# Reading a nanobody interface on a secreted Nonomuraea protein

The target is a secreted protein from Nonomuraea, or possibly one domain of it. The binder is a 118-residue nanobody (VHH).

Target sequence: MQTTWRRIQAGAAAVGAAAAITFGVPAEAQAAVGWLHFSGHDSVLDPPKGCHRMWAPEMTVVNNTDATVSFYGDVECFTNATAIIHSGKQGPVRKLTQSYLVWR

Starting nanobody: EVQLVESGGGLVQPGGSLRLSCAASGYTSSLEIMGWYRQAPGKGREFVAAIITGGDSWYADSVKGRFTISRDNSKNTVYLQMNSLRAEDTAVYYCAAKRSVDLDTTYWGQGTQVTVSS

Computed backbone of the complex, before any changes:
């Protein structure tokens, strides 16, 4: 049961408010589809969209997902962007990565 | 050019709430990430919260559970709802934004003062 907090999309039918009809956006609808590979680190299948922390001084990234992935020297996926690897592409990330954003 | 204008700062007692707004104008298409940083006197600027198009958001550990960022794309405006405010939240709060394709540019507002004090 995962919980919880969210799975079925029964629309706006106001069924008792709660029938696990957690009506946020389903988690699956917010994940990219496919494999994200990092040299020297475990690969990630269907990575959730959003900001993820990691620590990698330099690496090669293969983005076999349907989303764009951006890489950052900060831990907050914001001001210190260092690379973008688009869907279906691969390339080096030649600066320290402390976070990456999965977004489009 | 993008301009960011913050509002909603002020003086509030500990435990109180404030809601900050940041309105973006100019060439606002492709602003994918918007968020907030803050700077207390004598300290460096620190991350508070960010949100992307599509609704994902993330927070500094010090504000999780108390602050909520949200975005109204029809108004090009991002909000920071700040609840359970503490003295250590006193700072100038800056809105920030980035375009999805411009790795080197961060747009900054001029800041709004938040003071939490008895």
């Amino acid at each position: 049961m995962q919980t919880t907090w969210r799975r079925i999309q029964a629309g706006a039918a106001a069924v008792g408010a709660a029938a696990a009809i957690t009506f946020g956006v389903p988690a699956e609808a917010q994940a990219a589809v496919g494999w994200l590979h990092f040299s020297g680190h475990d690969s990630v299948l269907d990575p959730p969209k959003g900001c993820h922390r990691m620590w990698a001084p330099e690496m090669t990234v293969v983005n076999n997902t349907d989303a764009t992935v951006s890489f950052y020297g900060d831990v907050e996926c914001f001001t210190n962007a260092t690379a973008i690897i688009h869907s279906g592409k691969q390339g080096p990330v030649r600066k320290l990565t402390q976070s990456y954003l999965v977004w489009r | 050019e993008v301009q960011l204008v913050e509002s909603g700062g002020g003086l509030v007692q500990p435990g109180g709430s404030l809601r900050l707004s940041c309105a973006a104008s100019g060439y606002t298409s492709s602003l994918e990430i918007m968020g907030w940083y803050r700077q207390a006197p004598g300290k460096g600027r620190e991350f508070v919260a960010a949100i992307i198009t599509g609704g994902d958001s993330w927070y500094a550990d010090s504000v999780k559970g108390r602050f909520t960022i949200s975005r109204d794309n029809s108004k090009n405006t991002v909000y920071l709802q700040m609840n359970s405010l503490r003295a250590e939240d006193t700072a100038v709060y800056y809105c920030a934004a980035k375009r999805s394709v411009d790795l080197d540019t961060t747009y900054w507002g001029q800041g709004t003062q938040v003071t939490v004090s008895s």

The site combines a target loop, Glu76 to Ala81, with strand residues including Cys51, Ala83, Ile84, Leu101, Trp103 and Arg104. Numbering is sequential along each chain and follows no antibody scheme.

All structures and changes in binding here are computed, and none is measured. Each step mutates the best nanobody so far, called the reference, and is compared with it.

## Step 1: Glu32→Tyr, Ser100→Arg

Glu32 in CDR1 and Ser100 in CDR3 both lie against target Trp103, and Glu32 forms a salt bridge with target Arg104. The pair is predicted to be harmless but brings no gain, so the reference stands. Both new residues still touch the tryptophan. The salt bridge is gone, which suggests it is dispensable here.

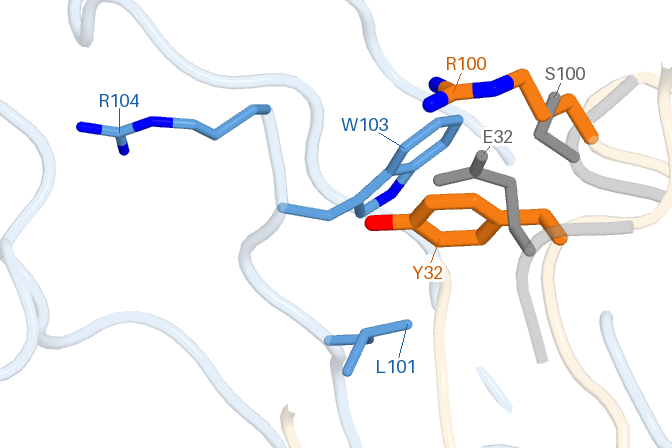
Glu32→Tyr and Ser100→Arg near target Leu101, Trp103 and Arg104, with old side chains gray, new ones orange and target residues blue. Only one of the repeated predictions is pictured each time, with dashes for its possible hydrogen bonds; the description keeps to bonds found in a majority of the models.

## Step 2: Ala97→Leu, Ser100→Thr, Thr106→Lys

These CDR3 residues respectively graze target Phe78, touch target Trp103 and rest on target Thr79. The variant is a far poorer predicted binder. It has no reliable pose, so contacts cannot identify the cause.

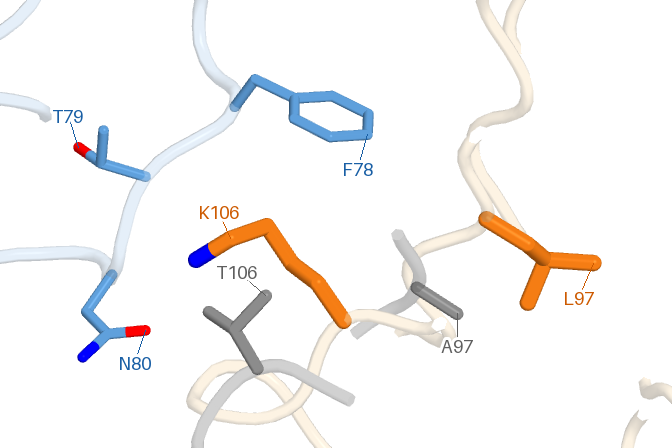
Thr106→Lys and Ala97→Leu beside target Phe78, Thr79 and Asn80.

## Step 3: Glu32→Asp, Trp58→His, Leu103→Trp

Glu32 pairs with target Arg104, and Leu103 in CDR3 covers target Ala81, Ala83 and Ile84. Trp58 in CDR2 spans target Cys51, Glu76, Cys77 and Leu101, hydrogen bonding to the Glu76 backbone. The modelled interface deteriorates badly, leaving no trustworthy placement. Shrinking the broad Trp58 ring may contribute, but it is not tested alone.

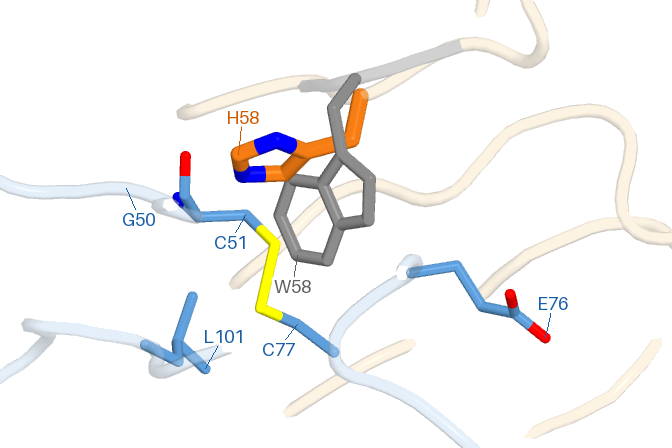
Trp58→His, overlaid on the earlier pose, near target Cys51, Glu76, Cys77 and Leu101.

## Step 4: Gly35→Val, Leu103→Tyr, Thr106→Val

Gly35 in CDR1 brushes target Phe78, Leu103 covers target Ala81, Ala83 and Ile84, and Thr106 meets target Thr79. This combination is inferior by the score. The pose moves, and Val35 gains contact with target Phe78 while binder Ala50 loses it. Tyr103 keeps only target Ile84, and Val106 has no lasting partner. The lost CDR3 packing probably outweighs the gain.

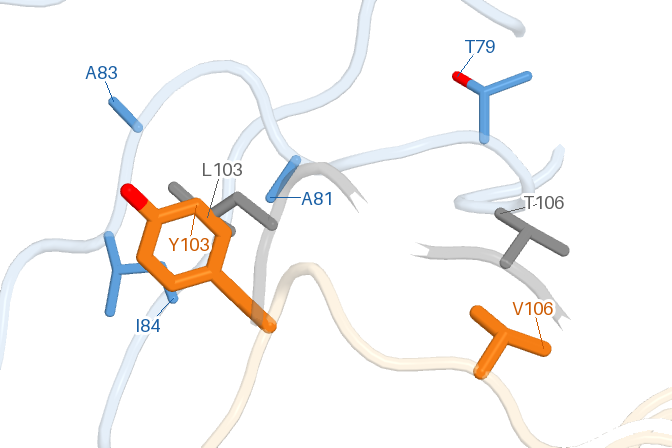
Leu103→Tyr and Thr106→Val near target Thr79, Ala81, Ala83 and Ile84.

## Step 5: Ile33→Lys

Ile33 in CDR1 sits against target Phe78 and Leu101. The mutation is predicted to be very harmful, and no dependable pose emerges. In this background, a charge between two hydrophobic side chains may be hard to accommodate.

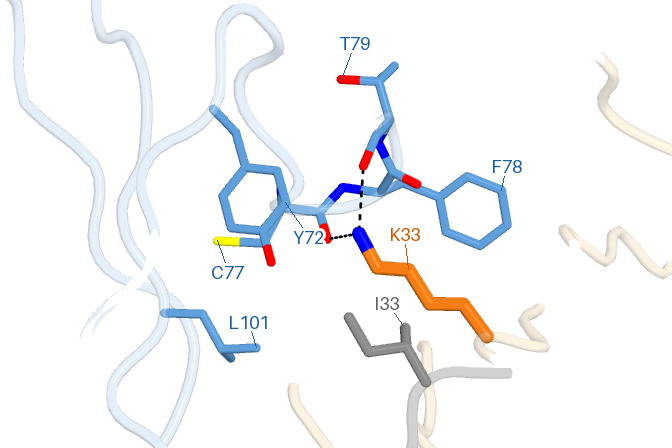
Ile33→Lys among target Tyr72, Cys77, Phe78 and Leu101.

## Step 6: Glu32→Ile, Trp58→Arg, Ala97→Leu

Glu32 contacts target Trp103 and Arg104, Trp58 spans the patch around target Cys77, and Ala97 skims target Phe78. By the score, the result is far inferior. Its placement is too uncertain to interpret, although it shares the loss of Trp58 with step 3.

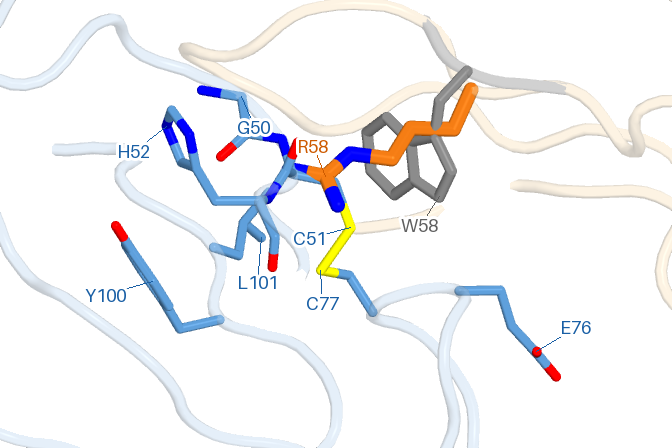
Trp58→Arg, overlaid on the earlier pose, near target Cys51, Glu76, Cys77 and Leu101.

## Step 7: Ile52→Val, Ala96→Tyr, Ala97→Leu

Ile52 in CDR2 touches target Leu101. In CDR3, Ala96 lies against target Phe78 and Ala97 just reaches it. Predicted binding falls sharply, with no credible pose. Two larger side chains may crowd the phenylalanine, though the loss at 52 could also matter.

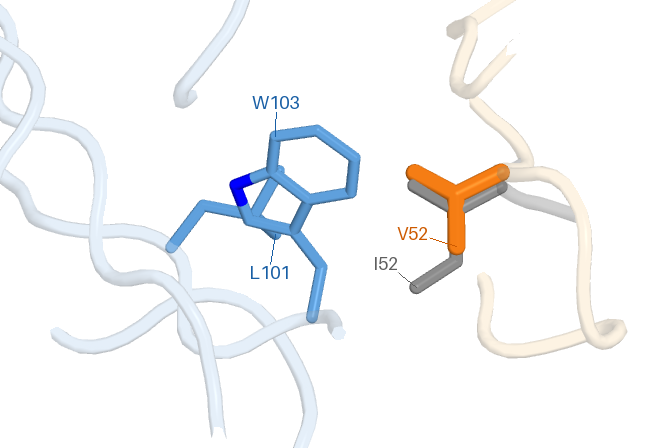
Ile52→Val, overlaid on the earlier pose, near target Leu101 and Trp103.

## Step 8: Met34→Leu, Val101→Trp, Thr106→Asn

Met34 in CDR1 grazes target Phe78, binder Val101 in CDR3 has no regular partner, and Thr106 rests on target Thr79. The modelled interface improves, and all three mutations enter the reference.

Asn106 keeps the packing and adds a hydrogen bond to the target Thr79 backbone. Leu34 and Trp101 only brush target Phe78 and Ile84, respectively. Framework Tyr37 gains a hydrogen bond to target Thr79, and Leu103 extends to target Thr82. An amide suits exposed backbone, making Asn106 a plausible contributor, but the credit belongs to the set.

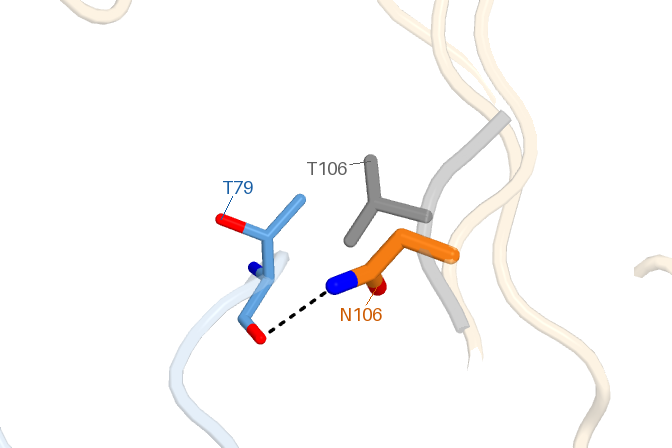
Thr106→Asn beside target Thr79.

## Step 9: Asp56→Leu

Asp56 in CDR2 makes only glancing contact with target Lys49 and Gly50. The swap is predicted to be helpful and is carried forward. Leu56 packs against both residues, and binder Tyr37 settles against target Glu76. A lysine might seem to call for an acidic partner, but its hydrocarbon stem and the neighboring glycine apparently offer more to a nonpolar side chain.

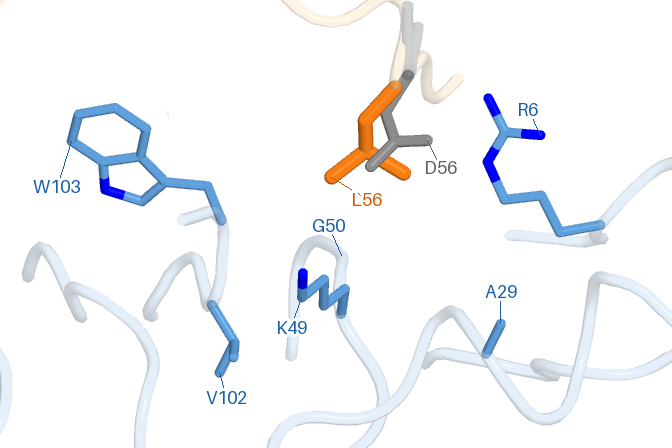
Asp56→Leu near target Lys49, Gly50, Val102 and Trp103.

## Step 10: Ile33→Lys

In the current reference, Ile33 rests on target Phe78. The variant is a much poorer predicted binder. Lys33 keeps that contact and hydrogen bonds to target Tyr72 and the backbone of target Cys77 and Phe78. However, the nanobody shifts: binder Lys98 and Leu103 bond to target Asn80, while Tyr37 loses its hydrogen bonds to target Glu76 and Thr79. The lysine seems to find its partners at the expense of the wider fit.

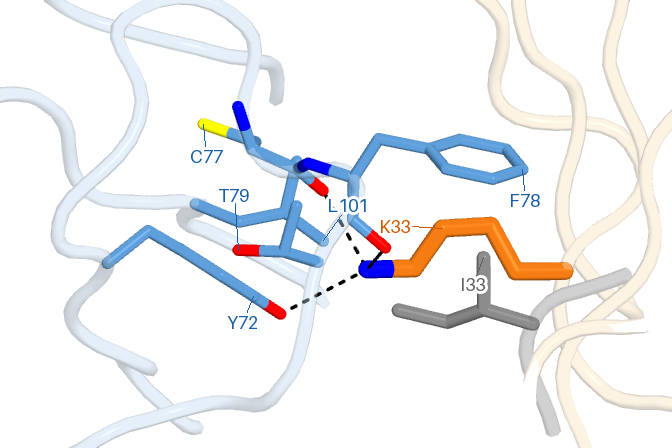
Ile33→Lys with target Tyr72, Cys77, Phe78 and Thr79.

## Step 11: Glu32→Asp, Tyr59→Glu, Asn106→Gly

Glu32 now touches only target Trp103, Tyr59 in CDR2 has no stable contact, and Asn106 bonds to the target Thr79 backbone. The modelled interface deteriorates greatly, and the pose changes. Asp32 gains a salt bridge to target Arg104, but neither Glu59 nor Gly106 engages the target. Losing the hold on target Thr79 is a likely cost.

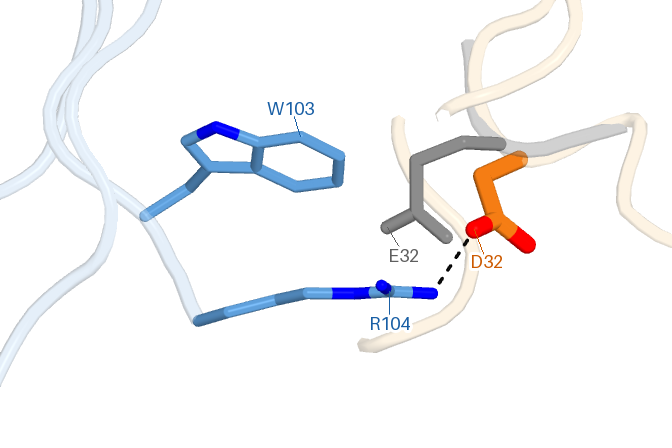
Glu32→Asp beside target Trp103 and Arg104.

## Step 12: Ser57→Glu, Tyr59→Asn, Ser100→Asn

Ser57 and Tyr59 in CDR2 have no consistent target partners, and Ser100 grazes target Ile84. Together the mutations are predicted to be strongly harmful. Positions 57 and 59 stay unengaged, Asn100 brushes target Trp103 and Arg104, and the shifted binder loses Tyr37's packing against target Glu76. These small differences do not explain so large a drop.

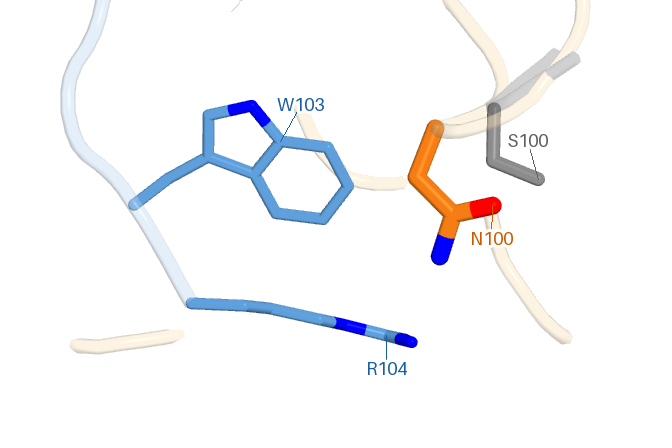
Ser100→Asn near target Trp103 and Arg104.

## Step 13: Leu56→Glu, Ala97→Leu, Leu103→Ile

Leu56 covers target Lys49 and Gly50, Ala97 skims target Phe78, and Leu103 spans target Ala81 to Ile84. The variant scores as inferior. Leu97 and Ile103 keep their predecessors' contacts, but Glu56 loses the glycine, consistent with a preference for leucine there. Binder Ile33 replaces Glu32 against target Trp103, and Tyr37 no longer packs against target Glu76.

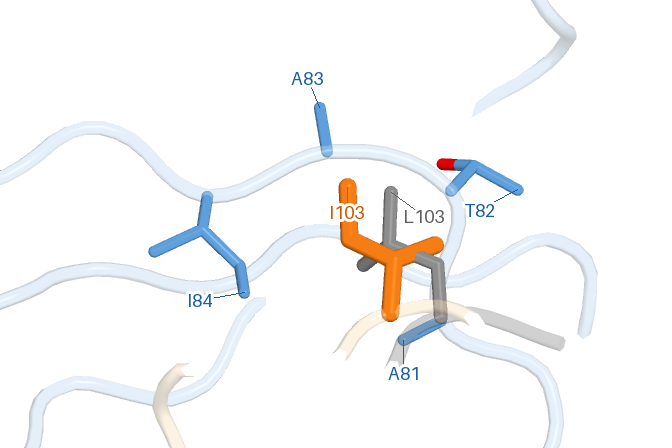
Leu103→Ile over target Ala81, Thr82, Ala83 and Ile84.

## Step 14: Ile33→Lys, Ile52→Leu

Ile33 lies on target Phe78, while Ile52 only just reaches target Leu101 and Trp103. This pair gives a better predicted binder and becomes the reference.

Lys33 makes the same bonds as in step 10, and Leu52 packs against both target Leu101 and Trp103. Binder Glu32 regains its salt bridge, although Tyr37 loses its bond to target Thr79 and Phe47 leaves target Phe78. Only position 52 differs from step 10, so leucine there makes the difference. Its branch point lies farther from the backbone than isoleucine's, perhaps letting it fill the hydrophobic patch while the lysine reaches its polar partners.

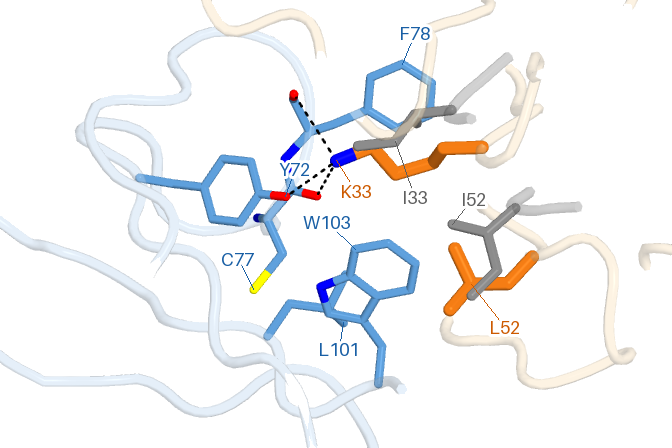
Ile33→Lys and Ile52→Leu among target Tyr72, Cys77, Phe78, Leu101 and Trp103.

## Step 15: Leu56→Ile, Leu103→Asn

Leu56 contacts target Lys49 and Gly50, and Leu103 covers target Ala81 to Ile84. The score puts this variant far below the reference. Ile56 loses the glycine, and Asn103 trades most of its patch for hydrogen bonds to target Asn80 and Ala81. Binder Lys98 also bonds to Asn80, while Tyr37 and Asn106 let go of target Thr79. The new polar contacts seem a poor substitute for the lost packing.

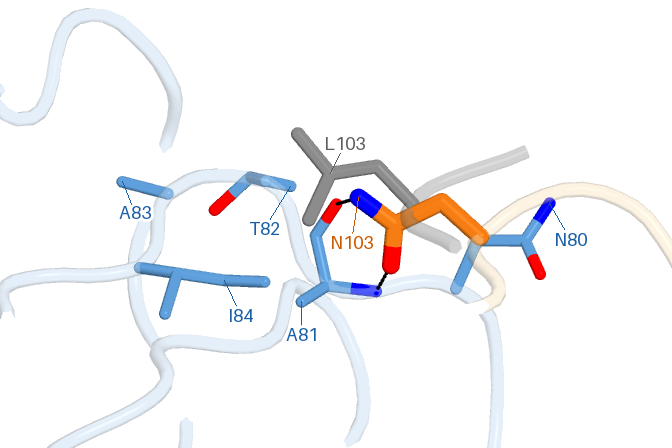
Leu103→Asn along target Asn80 to Ile84.

## Step 16: Gly35→Ala, Ser57→Gly, Leu103→Asp

Gly35 brushes target Phe78, Ser57 has no lasting partner, and Leu103 lies across target Ala81 to Ile84. The modelled interface deteriorates severely. In a displaced pose, Ala35 meets target Phe78, Gly57 remains unengaged and Asp103 merely grazes target Asn80. Binder Glu32 loses its contacts and Lys33 its bond to the target Phe78 backbone, though Asp61 finds target Arg53. A carboxylate probably suits the largely nonpolar strand poorly.

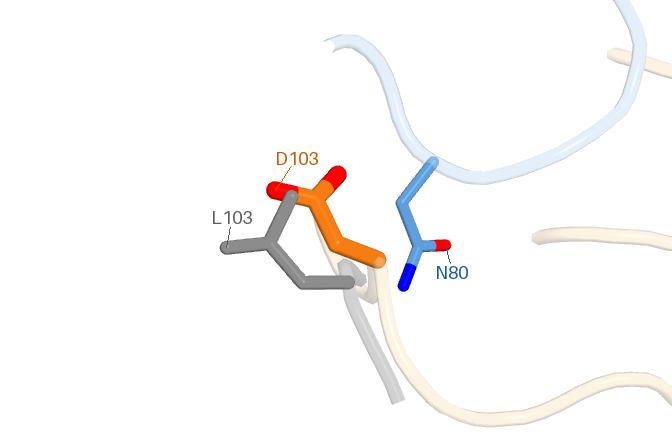
Leu103→Asp near target Asn80, with the old binder overlaid on the new pose.

## Step 17: Leu52→Ile, Ser57→Thr

Leu52 packs against target Leu101 and Trp103, while Ser57 makes no steady contact. These modest swaps are predicted to be highly harmful, and the pose becomes unreliable. Thr57 may contribute, but the result fits steps 5 and 10, which also combine Lys33 with Ile52.

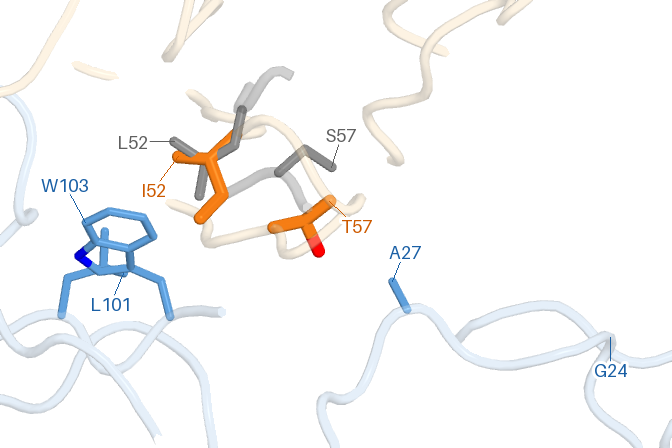
Leu52→Ile and Ser57→Thr with target Gly24, Ala27, Leu101 and Trp103.

## Step 18: Lys33→Ile, Leu56→Asp

Lys33 bonds to target Tyr72 and the loop backbone, and Leu56 covers target Lys49 and Gly50. Restoring both starting residues gives a poorer predicted binder. Ile33 touches target Phe78 and Leu101 without those hydrogen bonds, and Asp56 only skims target Glu28 and Lys49. Binder Phe47 returns to target Phe78, but Glu32 loses its salt bridge. Given step 9, Asp56 could account for the decline, so the lysine's own contribution remains uncertain.

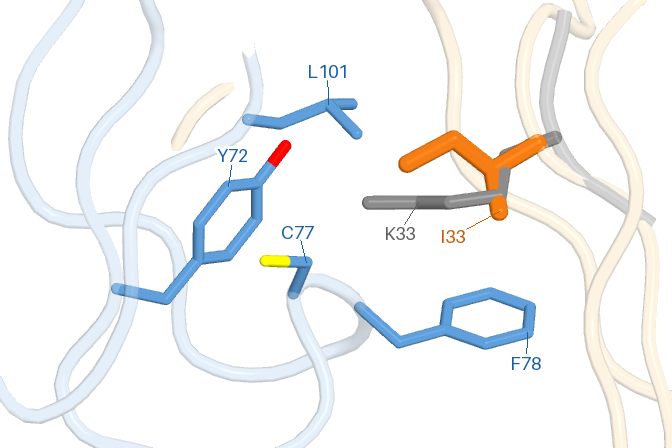
Lys33→Ile among target Tyr72, Cys77, Phe78 and Leu101.

## Step 19: Glu32→Gln, Leu34→Met, Ala96→Asp

Glu32 contacts target Trp103 and Arg104, Leu34 grazes target Phe78, and Ala96 packs against that ring. The variant is markedly inferior by the score. Gln32 keeps only the tryptophan, and Met34 and Asp96 lose contact. As the pose shifts, Lys33 leaves target Tyr72 and Phe78, though binder Phe47 reaches the ring and Asp61 pairs with target Arg53. Placing a charge beside the phenylalanine is a plausible cause.

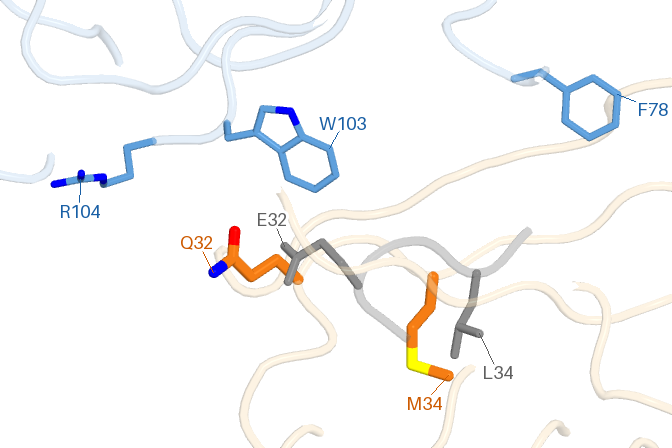
Glu32→Gln and Leu34→Met near target Phe78, Trp103 and Arg104.

## What this target wants from a binder

The best design comes from step 14 and carries Ile33→Lys, Met34→Leu, Ile52→Leu, Asp56→Leu, Val101→Trp and Thr106→Asn. It is a far better predicted binder than the start, and its interface is modelled with confidence.

Final nanobody: EVQLVESGGGLVQPGGSLRLSCAASGYTSSLEKLGWYRQAPGKGREFVAAILTGGLSWYADSVKGRFTISRDNSKNTVYLQMNSLRAEDTAVYYCAAKRSWDLDTNYWGQGTQVTVSS

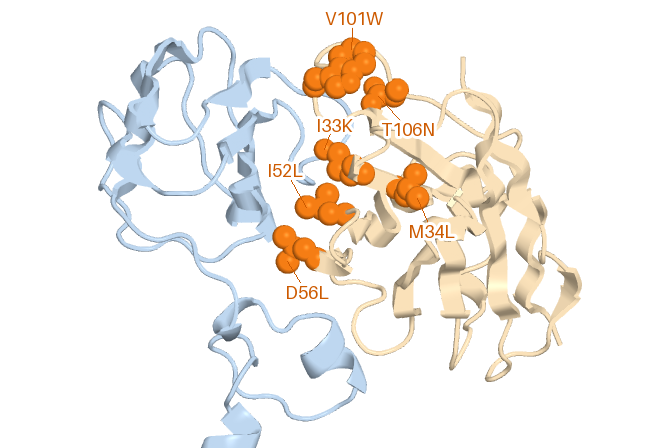
The final complex, with the target pale blue, the nanobody pale orange and side chains that differ from the start as orange spheres.

The predictions favor enclosing target Phe78 with binder Tyr37, Ala50, Ala96, Lys98 and Lys33, with framework Phe47 and Trp108 against the same loop. They favor leucine at three binder positions: 52 against target Leu101 and Trp103, 56 against target Lys49 and Gly50, and 103 across target Ala81 to Ile84. Single-residue comparisons support the first two, while the case for 103 rests on combined mutations, as does that for aromatic Trp58.

The favored polar side chains reach the target loop's backbone: Asn106 at target Thr79, and Lys33 at target Cys77 and Phe78, provided Leu52 accompanies it. The salt bridge from binder Glu32 appears optional.

The clearest thing to avoid is Lys33 with Ile52. The predictions also disfavor acidic residues at binder position 56 and, less certainly, polar or aromatic replacements at 103, loss of Trp58, and bulk or charge at 96 and 97. Extra hydrogen bonds or salt bridges do not rescue variants whose pose shifts.